User: I have a nanobody aimed at a HicB family antitoxin of a type II toxin-antitoxin system, from the Terrabacteria group. How does it sit?

Target: MLTRDQYLKIPYVLVIESVPGPDGEWCRRASFPEVPGAVAEAESAIEAMDVAEERRVKIILDWLDAGIPVPVPRPPLES

Starting design: QVQLQESGGGLVQPGGSLRLSCAASGRTDSINSSSWFRQAPGKEREFVAVAYLGSGRTFYADSVQGRFTVSRDDAKNTVYLQMNSLKPEDTAVYYCAILGTDGSGSSKFYWGQGTQVTVSS

The predicted pose of the binder on its target:
């Protein structure tokens, strides 16, 4: 069984994309697909990543506090 | 601002089946996970099952593994718990709990009022 600190350190996949913003300019979208809801959009990739990371942490802690299992990612495919 | 309504509880004989439903209404921008808990009289509330959005992954408490199945109908904003091979030990009030994220990116648990399941000869 993992500790709370160990759950927060799980190396979930982070996806960064460019998406159209509301004014037609490019925005950055950061997401952790393995942690549903850990998503953010911002003008910079760094800001989007920081907000998505904050949301990932909160969601994991909410699951842990409720006694809901935290999803553990599959190991990466190695060549 | 999310309201949850459980239904489908009742009295059933050992070995029987029930299907619980949890309908979500109100403002839900996204759902991170949908889960079921239960509480028998004089006991602490315990985890039963969870379904995660996106991946379709599920987990079950050991006591219900292989007998209960959680599923979702996203079009109806409804989560189900199919309970088969029911035992007297399954007698409890069953609660639906949803972790949801509102439009500001803040996540929060929402709990239903519960539905009684009684398994008795």
């Amino acid at each position: 069984m993992l500790t709370r600190d160990q759950y927060l350190k799980i190396p979930y996949v982070l996806v960064i994309e460019s998406v159209p913003g509301p004014d037609g300019e490019w925005c950055r979208r950061a997401s952790f697909p393995e942690v549903p809801g850990a998503v953010a959009e911002a003008e910079s990739a760094i800001e989007a990543m920081d907000v998505a990371e904050e949301r990932r942490v909160k969601i994991i802690l909410d699951w842990l506090d409720a006694g809901i299992p935290v999803p553990v990612p599959r190991p990466p495919l190695e060549s | 601002q999310v309201q949850l309504q459980e239904s489908g509880g009742g009295l059933v004989q050992p070995g029987g089946s029930l299907r619980l439903s949890c309908a979500a209404s109100g403002r839900t921008d996204s759902i991170n996970s949908s889960s079921w808990f239960r509480q028998a009289p004089g006991k602490e509330r315990e985890f039963v099952a969870v379904a995660y959005l996106g991946s379709g992954r599920t987990f079950y408490a050991d006591s219900v593994q292989g007998r209960f199945t959680v599923s979702r109908d996203d079009a109806k904003n409804t989560v189900y718990l199919q309970m088969n091979s029911l035992k007297p030990e399954d007698t409890a009030v069953y609660y639906c709990a949803i972790l949801g994220t509102d439009g500001s990116g803040s996540s929060k648990f929402y709990w239903g009022q519960g539905t009684q399941v009684t398994v008795s000869s």

Expert: Every structure and binding verdict here is computed, not measured. Numbering runs sequentially along each chain.

The nanobody covers a target helix bearing Arg55, Lys58, Asp62, Trp63 and Ala66, plus neighbouring proline-rich loops. In CDR1, Asn32 hydrogen-bonds to the target's Pro36 backbone and Ser33 to its Trp63. CDR2 and framework residues lie against the target's Ile68, Pro69 and Pro71. CDR3 meets the helix, with Leu99 and Phe109 supplying bulk and Ser104 and Ser107 hydrogen bonds.

User: Would Y52F/L99V make the binder better?

Expert: Probably not; it looks far worse, with no reliable binding pose. In CDR2, Tyr52 lies against the target's Trp63, Ile68 and Pro71 and hydrogen-bonds to the Pro69 backbone, while Leu99 rests on its Asp62 and Trp63. Phenylalanine lacks the hydroxyl and valine may be too short, but their effects cannot be separated.

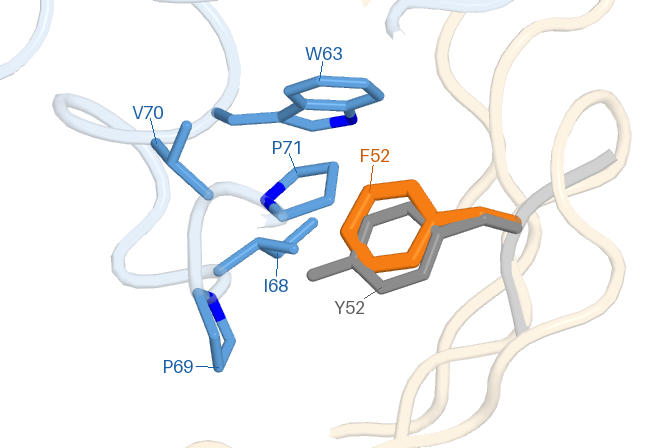
Y52F, laid onto the earlier design's pose, near the target's Trp63, Ile68, Pro69 and Pro71, with the old side chain gray, the new one orange and target residues blue. These views use one predicted model apiece and draw its polar contacts as dashes; some don't hold up in repeat predictions, and the text doesn't count them.

User: Does L53A/F109I weaken binding?

Expert: No, it is predicted to strengthen it, and this becomes the working design. In CDR2, Ala53 settles against the target's Pro36, which leucine only grazed, so a small side chain may fit better. Ile109 gives up phenylalanine's packing against the target's Asp62, Ala66 and Ile68, merely brushing the last two. Framework Phe37 gains the target's Gly67, while Phe47 loses its Ile68 contact and Ser107 a hydrogen bond to its Lys58. Neither change can claim the gain alone.

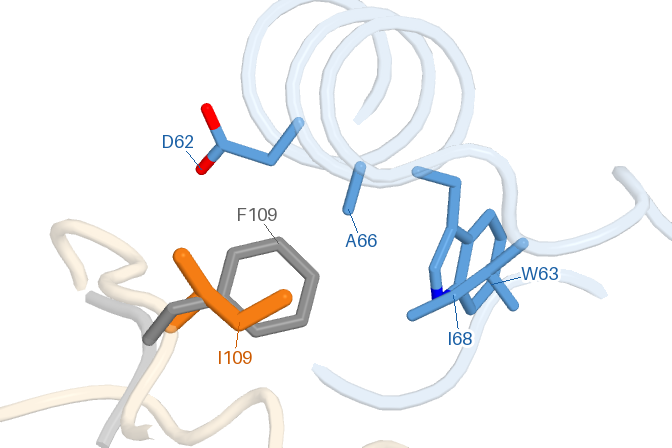
F109I beside the target's Asp62, Trp63, Ala66 and Ile68.

User: Should I expect N32D/R57L to leave binding intact, or change it?

Expert: Expect a change for the worse. Asp32 still touches the target's Pro36 but, lacking asparagine's amide donor, loses the backbone hydrogen bond. In CDR2, Arg57 bonds to the target's Val72 backbone, whereas leucine only skims Pro71. Either loss could contribute.

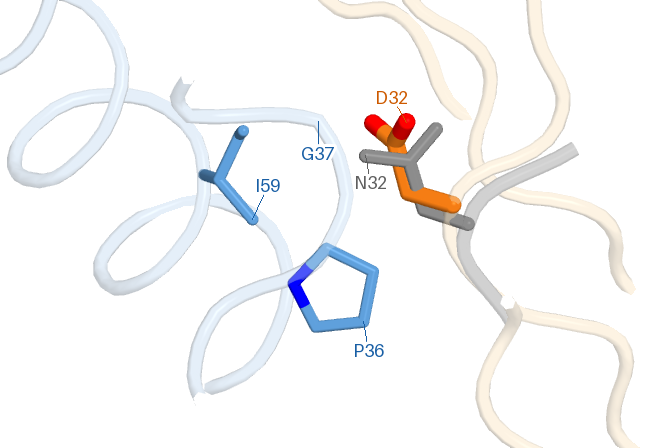
N32D near the target's Pro36, Gly37 and Ile59.

User: What does S33V/Y52I do to affinity?

Expert: It is predicted to lower it sharply, leaving no dependable pose. Valine cannot make Ser33's hydrogen bond to the target's Trp63, and isoleucine removes the ring lying against Trp63 and Pro71. Disturbing both neighbours of that tryptophan may be too much.

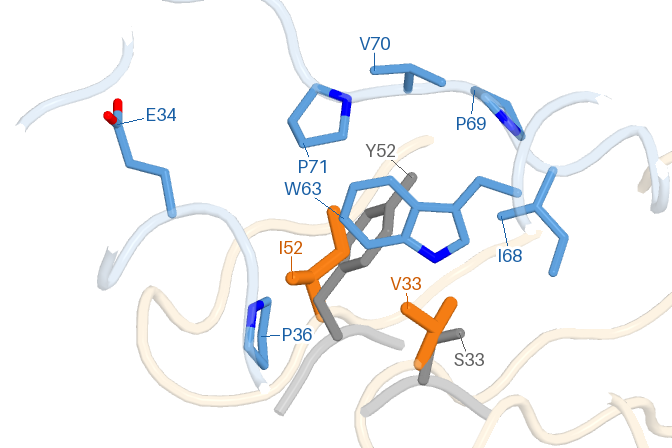
S33V and Y52I around the target's Pro36, Trp63, Ile68 and Pro71.

User: Would S33E/S106G improve the binder?

Expert: Probably not; it looks far worse, and the model cannot place it with confidence. Ser106 in CDR3 only grazes the target's Lys58, so I suspect position 33, where a long, charged glutamate replaces a small serine against the target's Trp63. Glycine could also loosen CDR3.

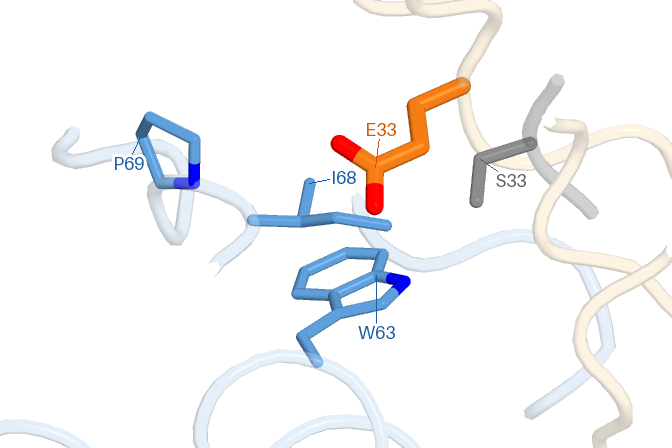
S33E near the target's Trp63, Ile68 and Pro69.

User: Does Y52M/R57W weaken binding?

Expert: Yes, according to the prediction. Met52 keeps contact with the target's Trp63 and Pro71 but loses the bond to Pro69. Trp57 trades the bond to the target's Val72 for packing against Pro71, and the binder's Leu99 slips off Trp63. Extra nonpolar bulk apparently does not make up for the lost ring at 52 and the lost polar contacts.

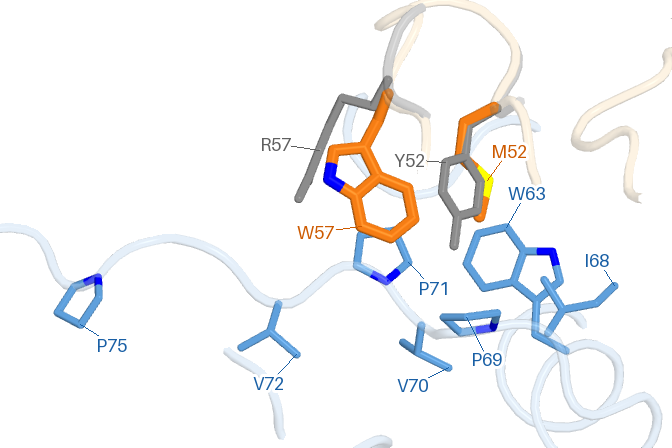
Y52M and R57W along the target's Trp63, Pro69, Pro71 and Val72.

User: Should I expect S35P/Y52D to preserve binding?

Expert: No, expect it to get much worse, with no trustworthy pose. Ser35, at the end of CDR1, touches the target's Ile68, and proline could distort the strand there. Asp52 would put a charge where a ring covers the target's Trp63 and Pro71. Either might be enough.

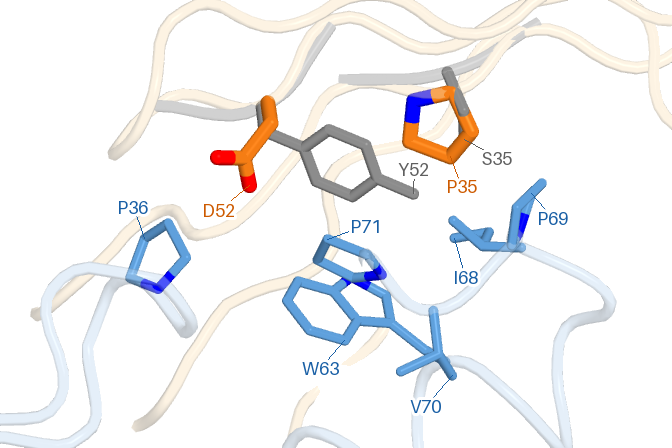
S35P and Y52D, laid onto the earlier design's pose, near the target's Trp63, Ile68 and Pro71.

User: What does S33D/R57S do to affinity?

Expert: Predicted affinity falls steeply, and no convincing pose emerges. Aspartate brings charge to Ser33's spot against the target's Trp63, which is probably costly to bury. Serine at 57 is also likely too short for arginine's bond to the target's Val72.

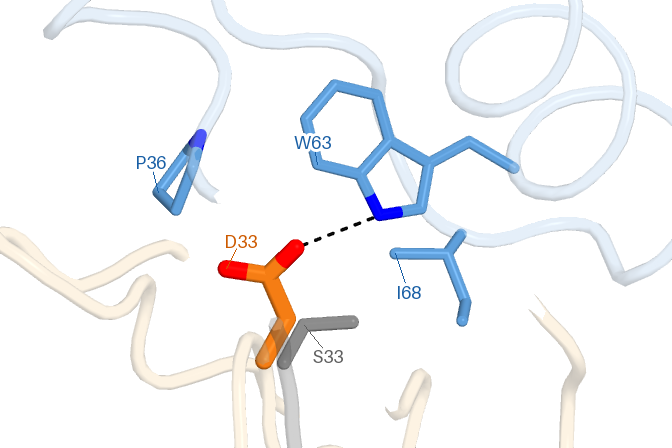
S33D near the target's Pro36, Trp63 and Ile68.

User: Would S55T/L99H make the binder better?

Expert: Probably, yes, and both changes join the working design. His99 keeps leucine's contacts with the target's Asp62 and Trp63, reaches Ile59, and adds a hydrogen bond to Asp62. A ring with polar nitrogens seems suited to this partly greasy, partly acidic patch. In CDR2, Thr55 brushes the target's Pro33 and Glu34, where serine had no steady contact, and may help too. The gain comes despite Asn32 losing its bond to the target's Pro36.

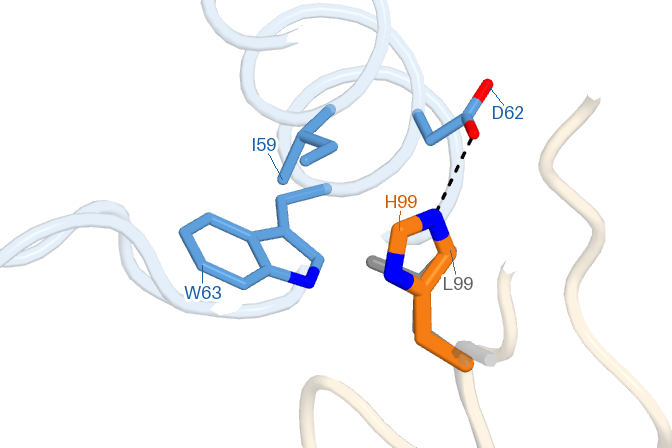
L99H beside the target's Ile59, Asp62 and Trp63.

User: Does Y52F/S107Y weaken binding?

Expert: Yes, modelled binding is weaker. Phe52 loses the bond to the target's Pro69 but keeps Trp63 and Pro71 and adds Ile68. Tyr107 reaches the target's Gly37 and Ile59 and retains the backbone bond to Lys58, but forfeits serine's side-chain bonds to Lys58 and Asp62. The binder's Ser33 also leaves Trp63, while Asn32 touches it and regains its Pro36 bond. The losses at 107 and 33 plausibly outweigh the new contacts.

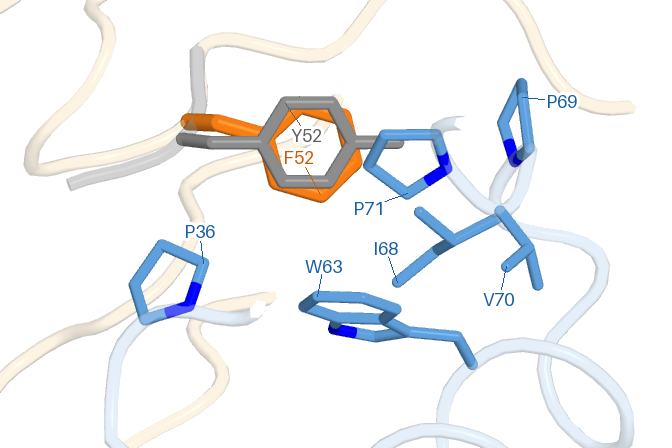
Y52F among the target's Trp63, Ile68, Pro69 and Pro71.

User: Should I expect H99L/G103S to leave binding intact, or change it?

Expert: Expect it to worsen. Leucine at 99 gives up the target's Ile59 and the hydrogen bond to Asp62, although Asn32 recovers its bond to the target's Pro36. Position 103 in CDR3 has no steady contact either way, so losing histidine is the likelier cause.

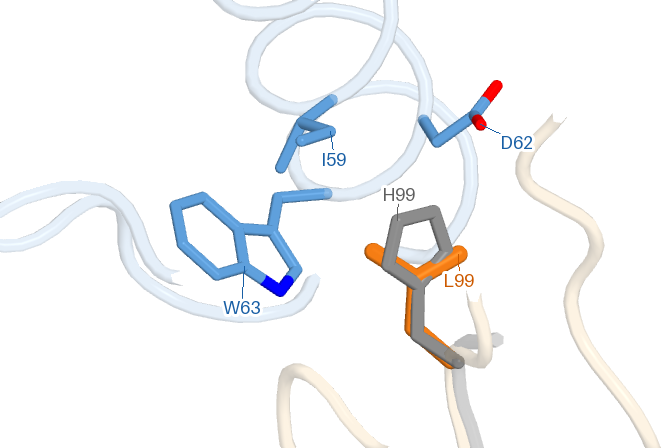
H99L beside the target's Ile59, Asp62 and Trp63.

User: What does S33Y/K108H do to affinity?

Expert: It lowers predicted affinity drastically, and the pose becomes uncertain. Lys108 in CDR3 makes only glancing contact with the target's Asp62, though its charge may help. Tyrosine probably overcrowds the space Ser33 occupies against the target's Trp63.

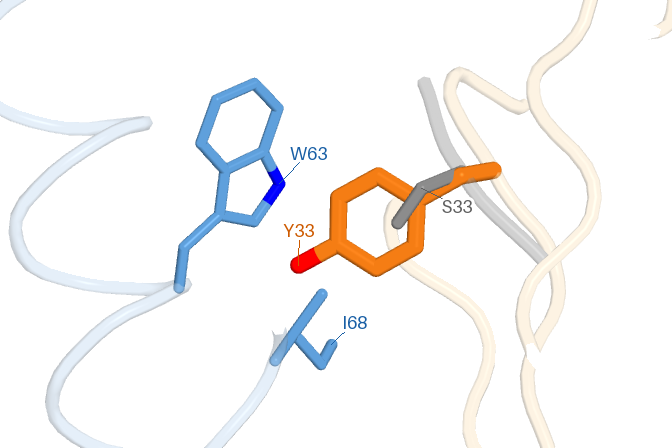
S33Y near the target's Trp63 and Ile68.

User: Would A53G/G105S make the binder better?

Expert: Probably not; it looks unchanged, so the working design stays. Without alanine's methyl, Gly53 only grazes the target's Pro36. In CDR3, Ser105 loses glycine's faint touch on the target's Arg55, and the binder's Arg57 drops its bond to Val72. These contacts appear dispensable here.

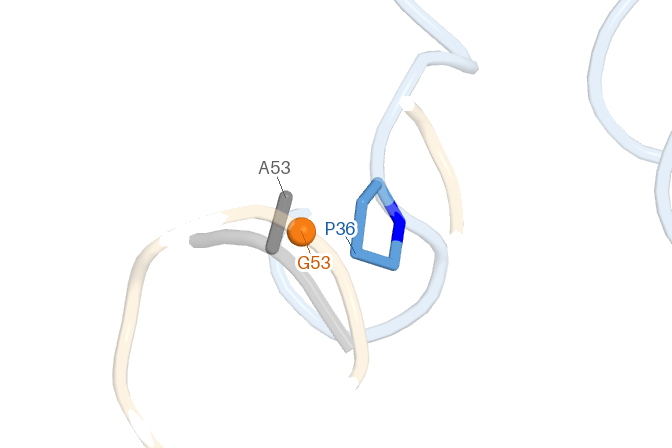
A53G beside the target's Pro36.

User: Does A53L/H99L weaken binding?

Expert: Yes, greatly, in the prediction. Leu53 hardly meets the target's Pro36, and Leu99 keeps only Asp62, losing Ile59, Trp63 and the hydrogen bond. Bonds gained from the binder's Asn32 to Pro36 and Ser104 to the target's Arg55 do not rescue it. The drop exceeds that of H99L/G103S, suggesting that bulk at 53 adds its own cost.

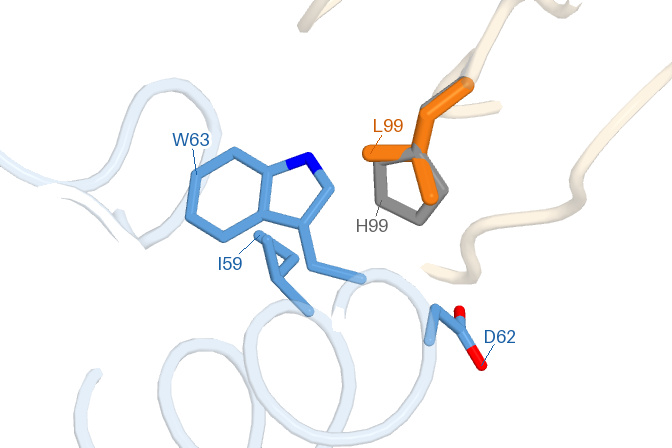
H99L near the target's Ile59, Asp62 and Trp63.

User: Should I expect S33D/S107Y to leave binding intact?

Expert: No, expect a large loss, with no credible pose. Both serines hydrogen-bond to the target helix, Ser33 to Trp63 and Ser107 to Lys58 and Asp62. Charge at one and bulk at the other probably disrupt both footholds.

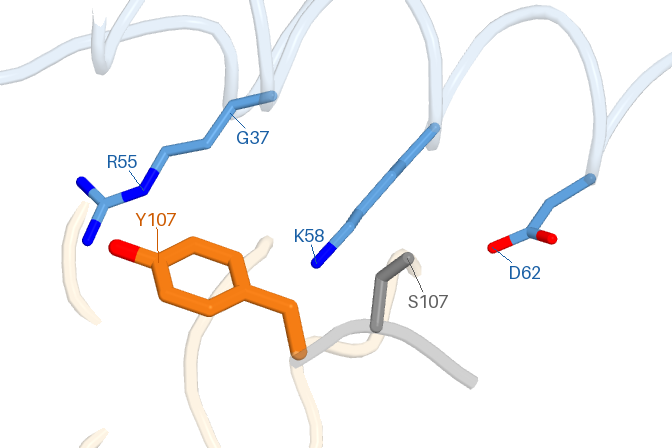
S107Y near the target's Gly37, Arg55, Lys58 and Asp62.

User: What does N32T/Y52N do to affinity?

Expert: Computed affinity drops heavily, and the binder finds no settled pose. Threonine alters Asn32's contact with the target's Pro36. The likelier culprit is asparagine at 52, small and polar where a ring covers the target's Trp63 and Pro71.

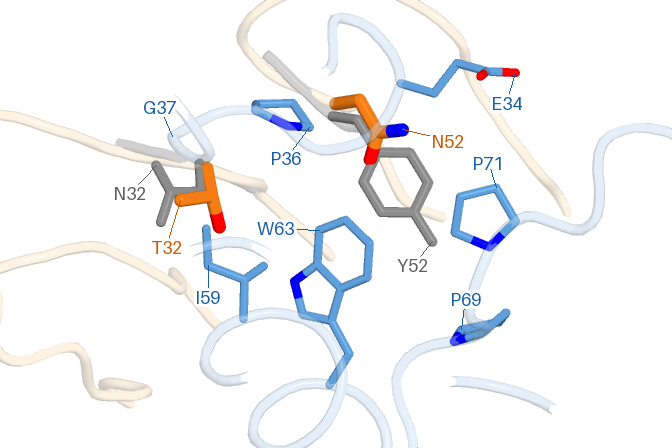
N32T and Y52N near the target's Pro36, Trp63, Pro69 and Pro71.

User: Would Y52F/I109L make the binder better?

Expert: Probably, yes, and both changes are kept. Phe52 gives up the bond to the target's Pro69 but touches Ile68 as well as Trp63 and Pro71, so the ring seems to matter more than the hydroxyl. The earlier setbacks with Y52F may therefore reflect its partner changes or the surrounding design. Leu109 brushes the target's Ala66 and Ile68, whereas isoleucine has been resting on Asp62. The binder's Arg57 also nears the like-charged Arg74 of the target. These contacts do not fully explain the gain.

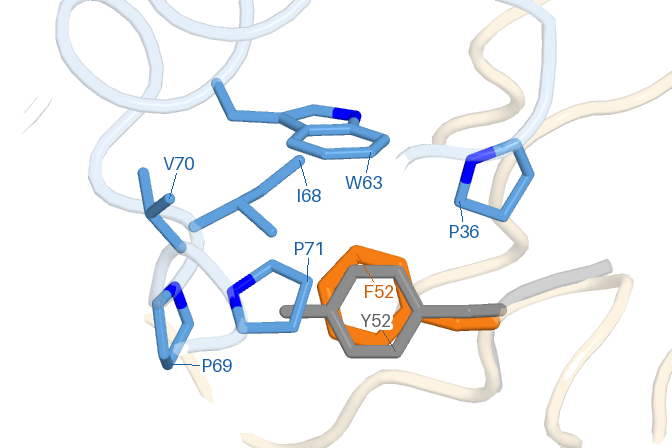
Y52F against the target's Trp63, Ile68, Pro69 and Pro71.

User: Which design comes out best, and what does this target want?

Expert: That last variant, carrying Y52F/L53A/S55T/L99H/F109L, is predicted to bind far better than the start, with a confidently modelled interface.

Final design: QVQLQESGGGLVQPGGSLRLSCAASGRTDSINSSSWFRQAPGKEREFVAVAFAGTGRTFYADSVQGRFTVSRDDAKNTVYLQMNSLKPEDTAVYYCAIHGTDGSGSSKLYWGQGTQVTVSS

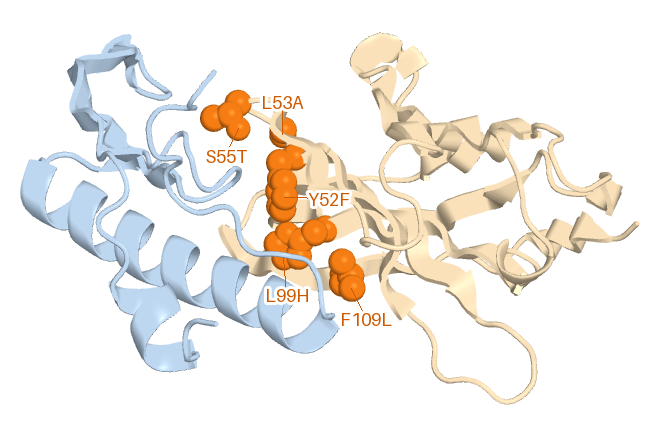
The whole final complex, with the target pale blue, the binder pale orange and side chains that differ from the start as orange spheres.

The predictions favor surrounding the target's Trp63 with a small hydrogen-bonding serine at binder position 33, an aromatic ring at 52, and histidine at 99, which also bonds to the target's Asp62. They favor serine at 107 for the target's Lys58 and Asp62, and alanine or glycine at 53 beside its Pro36. The binder's Phe37, Phe47, Val50 and Phe59, never varied, cover the nonpolar stretch from the target's Ala66 to Pro71. Asn32 and Arg57 seem worth keeping, and position 109 accepts leucine.

Changes always come in pairs, so individual credit is inferred. Still, the predictions argue against replacing Ser33, losing the ring at 52, swapping His99 for an aliphatic side chain, or adding bulk at 53 or 107.